The target, a dienelactone hydrolase family protein from Micrococcales: MAILQALVSRLLSEEGVLSVSVTGFCYGGTFSYALALAEPRLASAVPFYGHCTASDEELAALEVAVLAFYGDQDAPLMEQVPRIREATAGKDVELVVYPGAGHAFFNDSNDGTYDEAAATDAWPRALAFLRAHAI

The starting binder, a nanobody of 116 residues: QVQLVESGGGLVRTGGSLRLSCAASGSTSGIHPMKWYRQAPGLQREWIATIKKTGRTVYASSVEGRFTGSRENEETVYLYLNNLEPEDTAVYYCEVVDVRTGEEYWGQGTQVTVSS

Backbone model:
């Protein structure tokens, strides 16, 4: 985590950079959650099918805007969704769950996991969210 | 469609204070971050503050400590301008980008004039 926070500091020091956000997929989604919880200087985070390892207390302290995407066939992650929603009530946190989609639904190189309906809905929403929070 | 209306501008002496308002109307479900910009005569438009969904506000260094943002509700934010200086003379604009569509909306602006 310290390395990722150092990268945020480095990017924010670059001339012309106004804000830094994070997005990622699978393990990258897990790190997107973790960075949002550890780094209040982030403008926003968009985790795709990431594990959230935070406690309820850590989630209650979350100040970064989050838009997270899941498939409802991803049973381990679905077990977390109610807890995350409850612990982040009143925060700028939205969890979107796609019916019929599984883990790695965005990976269009894998016919077994790709879900076109979910992916084509999620990506424009991710871009709009990132743009809205870009300063 | 979203419409933004700024108000509260006016003429004030150096050291004075004003409260600006931005009110949104129309299809407002996605307009949570609401932002303030200003444009002084002959200068480029400058971002000065972002008021987040939760009410947390981030400021440009040029105004931090003097200006305060607050959120009344999902459609209305304020910008309190304190210790105004002639350099703060500008048209102040409210802006949003819809978090779901990416569509950008601007208000018409409200004039702030700070006299010596």

The site centered on a helix near the end of the target chain, carrying R125, A128, F129, R131, A132 and H133. Beside it lay the tail ending at I135, a loop bearing K91 and D92, and E94 on a strand. All swaps were in the binder, numbered sequentially rather than by an antibody scheme. Every structure and outcome here was computed, and none was checked by experiment.

The first design was D98S, at a CDR3 aspartate that only grazed target A128. Against the starting binder, predicted binding was equivalent. Serine brushed target A128 and A132, while binder V99 traded a backbone hydrogen bond with target F129 for packing against it. The charge seemed dispensable, and the starting binder stayed in place.

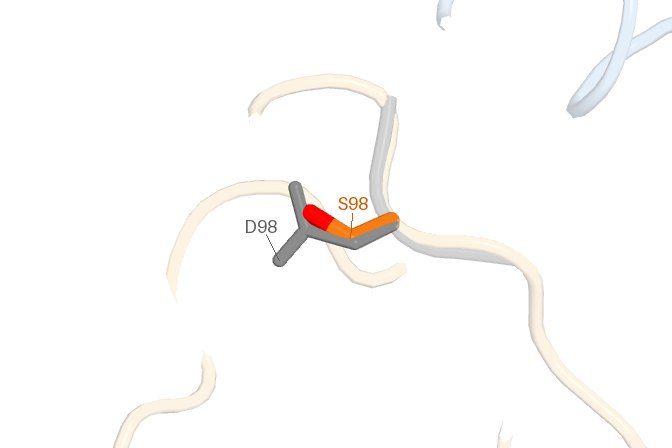
D98S, with no target residue near enough to draw; close-ups show old side chains in gray, new ones in orange and target residues in blue. Only one of the repeated predictions is pictured each time, with dashes for its possible hydrogen bonds; some don't hold up in repeat predictions, and the text doesn't count them.

Next came T50S+T54S+R100Y. In CDR2, T50 packed against target I135 and hydrogen-bonded to its backbone, and T54 skimmed the target's G90–D92 loop. In CDR3, R100 formed a salt bridge with target E94. This design was predicted to bind far more loosely. S50 kept the bond but not the packing, S54 made no lasting contact, and Y100 could not replace the salt bridge. Any of these losses could have contributed.

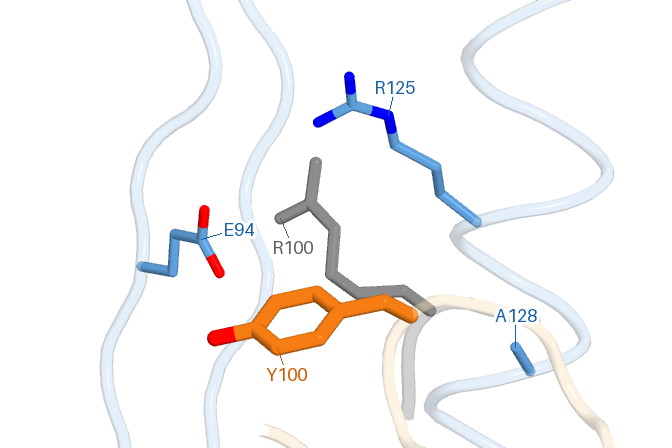
R100Y beside target E94, R125 and A128.

K35Q+G102Q changed a CDR1 lysine that touched target I135 and bonded to the backbone of A132, and a CDR3 glycine whose backbone bonded to target R131. Modelled binding came out much weaker. The binder had no reliable placement on the target, leaving no contacts to say which swap mattered.

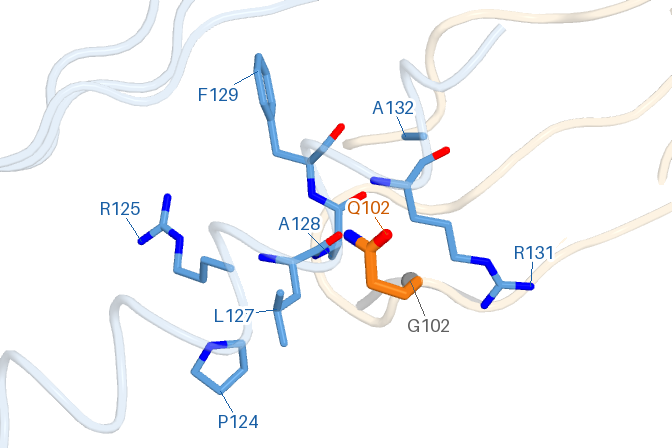
G102Q laid onto the earlier pose, near target A128, R131 and A132.

P33R+K53S+R100S replaced residues resting on target H133, D92 and E94, respectively. The edited binder was expected to bind far less strongly. It found no dependable pose, perhaps because three separate points of attachment changed together.

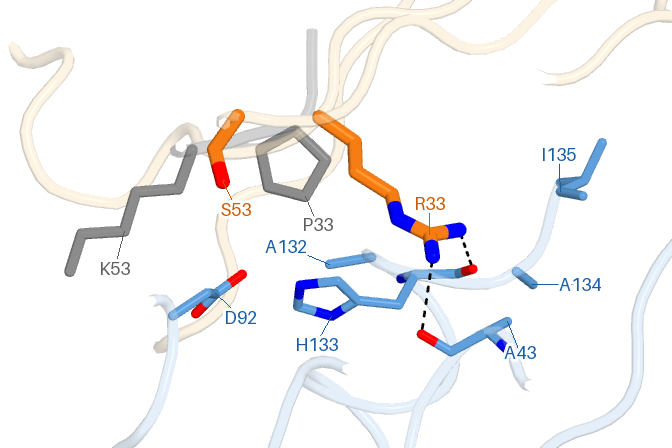
P33R and K53S, with target D92, H133 and I135 among the residues drawn.

V97T altered a CDR3 valine nestled against target R131 and A132. Compared with the starting binder, it was predicted to be weaker. Threonine held only A132, and binder G102 and E104 both lost their bonds to R131. Threonine is about valine's size but polar, so a nonpolar surface here probably helped position that arginine.

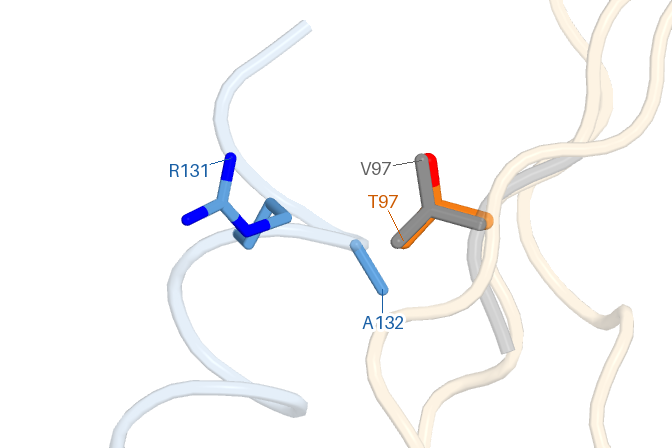
V97T next to target R131 and A132.

G102R changed only the glycine whose backbone bonded to target R131. It was predicted to bind much more loosely, and no convincing pose emerged. The loop may have needed glycine's flexibility, and a positive charge beside R131 could have added repulsion.

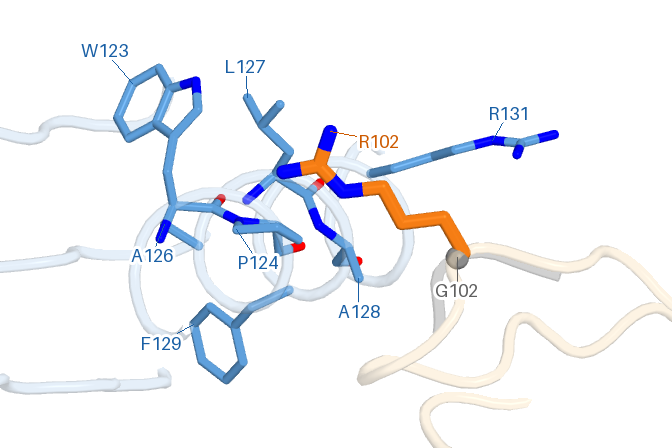
G102R overlaid on the earlier pose, near target L127, A128 and R131.

V97I+V99E swapped two valines: V97 lay against target R131 and A132, while V99 touched A132 and shared a backbone hydrogen bond with F129. Computed binding came out stronger, making this the best design so far. I97 preserved the nonpolar packing. E99 kept the backbone bond, leaned on F129 and added a hydrogen bond to target H133. Those additions may have outweighed the nearby negative charges of target D92 and E94, though neither swap was tried alone.

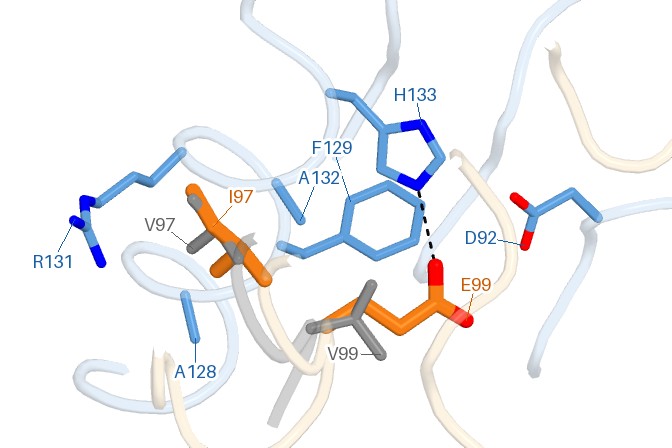
V97I and V99E among target F129, R131, A132 and H133.

R100D reversed the charge of the arginine that paired with target E94 and sat near target R125. The binder was expected to bind far less strongly, and it lacked a trustworthy pose. Aspartate might have suited R125, but losing the salt bridge and facing E94 with a like charge apparently mattered more.

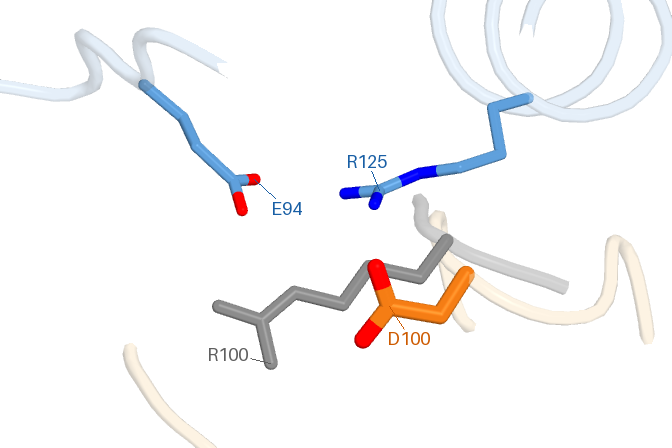
R100D placed on the earlier pose, with target E94 and R125.

E104S replaced the CDR3 glutamate that formed a salt bridge with target R131. Against the best design so far, predicted binding was weaker. The short, neutral serine hardly reached R131, suggesting that the charge pair had been useful.

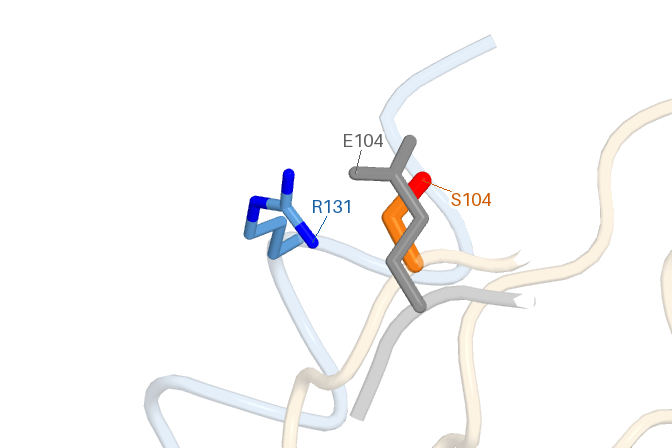
E104S opposite target R131.

In T28I+K53S+R100D, T28 had no consistent target contact, K53 lay against target K91 and D92, and R100 paired with target E94. This design was modelled as binding far more loosely, with no settled pose. R100D had done as much alone, so little could be learned about the other swaps.

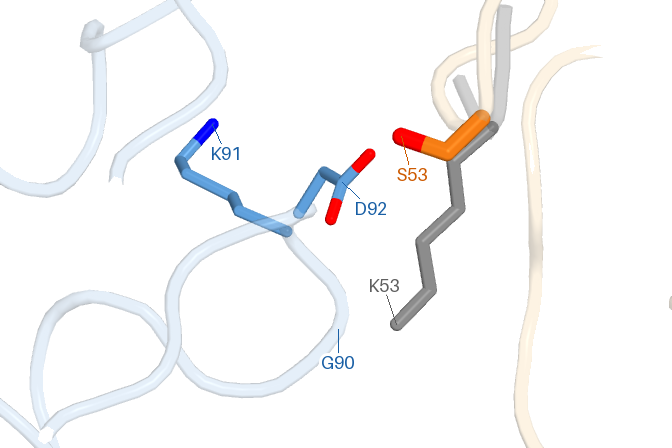
K53S superimposed on the earlier pose, by target G90, K91 and D92.

I97K+T101R changed the isoleucine against target R131 and A132 and a threonine that grazed target A128. Predicted binding came out much weaker. The binder could not be placed reliably, possibly because two new positive charges approached a helix already carrying arginines.

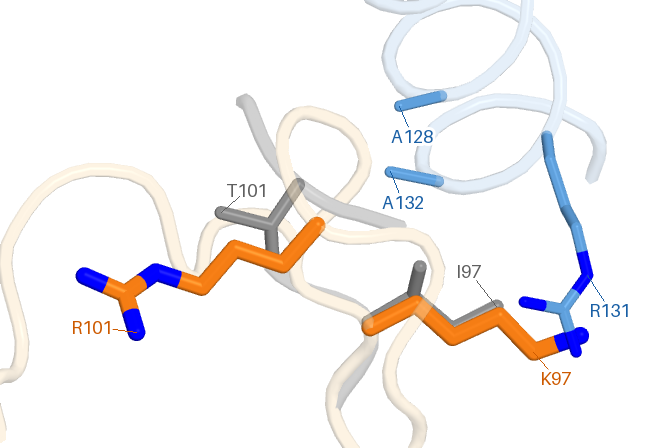
I97K and T101R laid onto the earlier pose, near target A128, R131 and A132.

K53S+I97V shortened the lysine on target K91 and D92 and restored the original valine against target R131 and A132. The result was expected to bind far less strongly, and its pose was uncertain. Valine had been tolerated in the starting binder, which cast suspicion on K53S, but E99 might also have depended on I97.

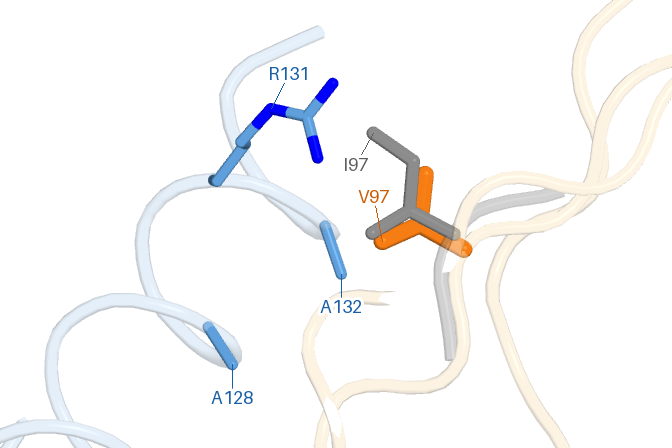
I97V overlaid on the earlier pose, with target A128, R131 and A132.

H32N+T50K+D98S involved a CDR1 histidine resting on target D92, the threonine holding target I135, and the aspartate grazing target A128. Against the best design so far, it was predicted to be stronger, and it took over that role. N32 lightly touched target D92, A132 and H133, K50 retained both contacts with I135, S98 brushed A128 and A132, and binder E99 gained packing against H133. These small shifts did not clearly explain the gain, and no single swap could be credited.

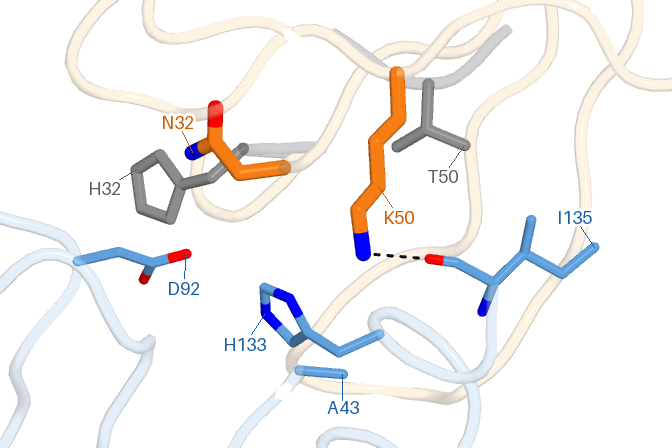
H32N and T50K near target A43, D92, H133 and I135.

E104S was then tried on this new background, again at the glutamate paired with target R131. It was predicted to bind much more loosely. Serine scarcely touched R131, and a new bond from binder K50 to the backbone of target H133 did not compensate. The salt bridge appeared to matter in both backgrounds.

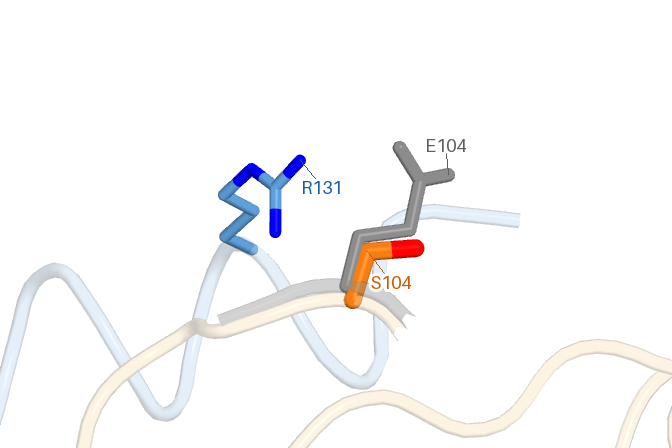
E104S beside target R131.

K52N replaced a CDR2 lysine that hydrogen-bonded to the backbone of target E63. Modelled binding came out stronger, and this became the best design so far. N52 itself only skimmed target D92. However, binder N32 gained hydrogen bonds to target D92 and H133, and K35 gained one to the backbone of target A134, while K50 lost its bond to I135 and E99 its packing on H133. The benefit was probably indirect, with the smaller residue letting its neighbors settle differently.

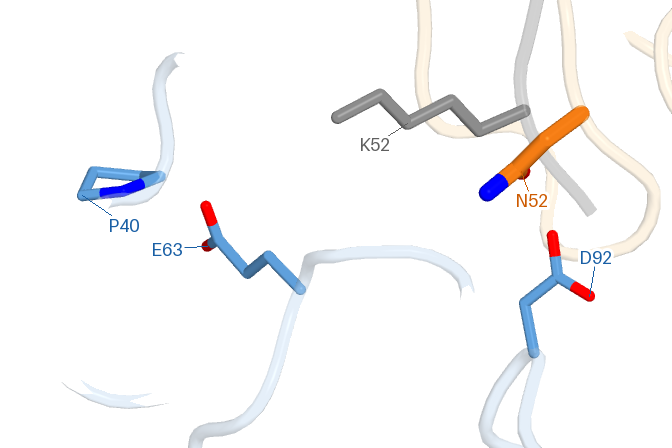
K52N with target P40, E63 and D92.

K53N+G102E changed the lysine that now both packed against and formed a salt bridge with target D92, along with the glycine bonded to target R131. The binder was expected to bind far less strongly. N53 kept only the packing. E102 lost the backbone bond but touched target A128 and formed a salt bridge with R131. That attractive new pair evidently could not offset the loss of the lysine, the glycine or both.

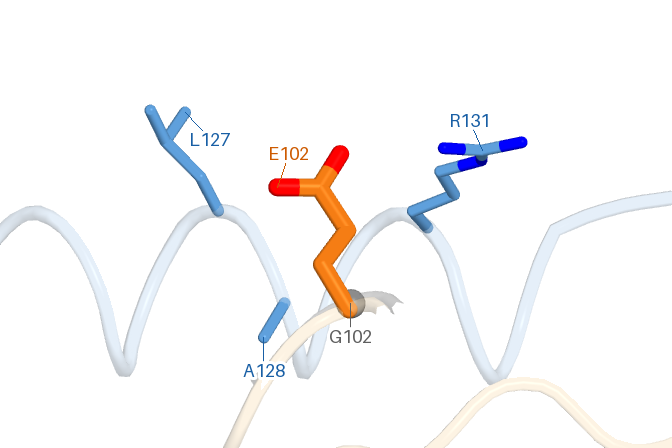
G102E against target L127, A128 and R131.

K53S+T54D replaced the lysine paired with target D92 and the threonine now lying against target K91 and D92. Against the best design so far, predicted binding was weaker. S53 hardly touched D92 and D54 made no stable contact. Binder N32 also lost its bond to target H133, and binder R56 its bond to the backbone of target P40. Removing a positive charge and adding a negative one near D92 likely loosened this edge.

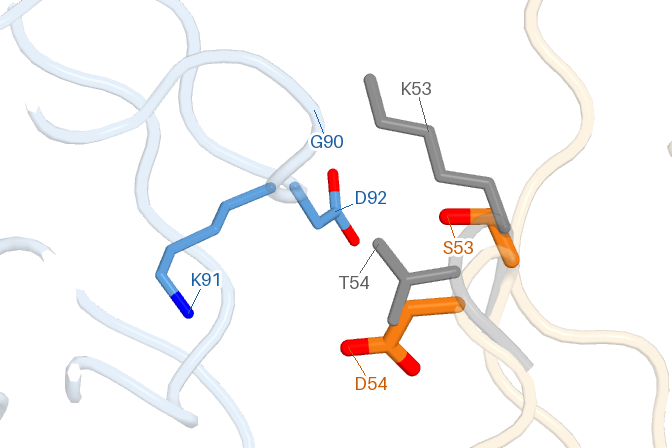
K53S and T54D by target G90, K91 and D92.

The best design overall carried H32N+T50K+K52N+V97I+D98S+V99E. It was predicted to bind far more strongly than the starting binder, with a confidently modelled interface.

Its sequence: QVQLVESGGGLVRTGGSLRLSCAASGSTSGINPMKWYRQAPGLQREWIAKINKTGRTVYASSVEGRFTGSRENEETVYLYLNNLEPEDTAVYYCEVISERTGEEYWGQGTQVTVSS

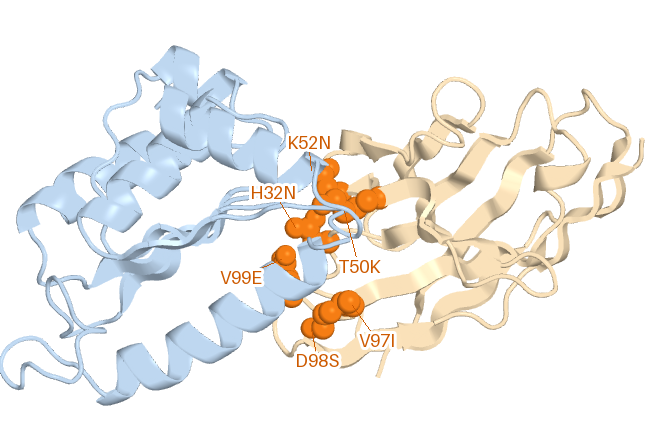
The final complex, with the target in pale blue, the binder in pale orange and the changed side chains as orange spheres.

For this target, the predictions favor a binder with well-placed opposite charges: R100 facing target E94, E104 facing target R131 and, on less direct evidence, K53 facing target D92. Against the helix, they favor a nonpolar side chain at binder position 97 and glycine at 102, both engaging R131.

In the best model, binder N32 and E99 hydrogen-bonded to target H133 while P33 packed against it. Binder K35 and K50 bonded to exposed backbone along target A132–A134, W47 covered target I135, and R56 paired with target E63. Asparagine was favored over lysine at binder position 52, while 98 accepted either aspartate or serine.

The predictions argue against an acid at binder position 100, a polar residue at 97, or giving up the charge at 104. Every design that replaced K53, R100 or G102 also fared worse, although K53 was never changed alone.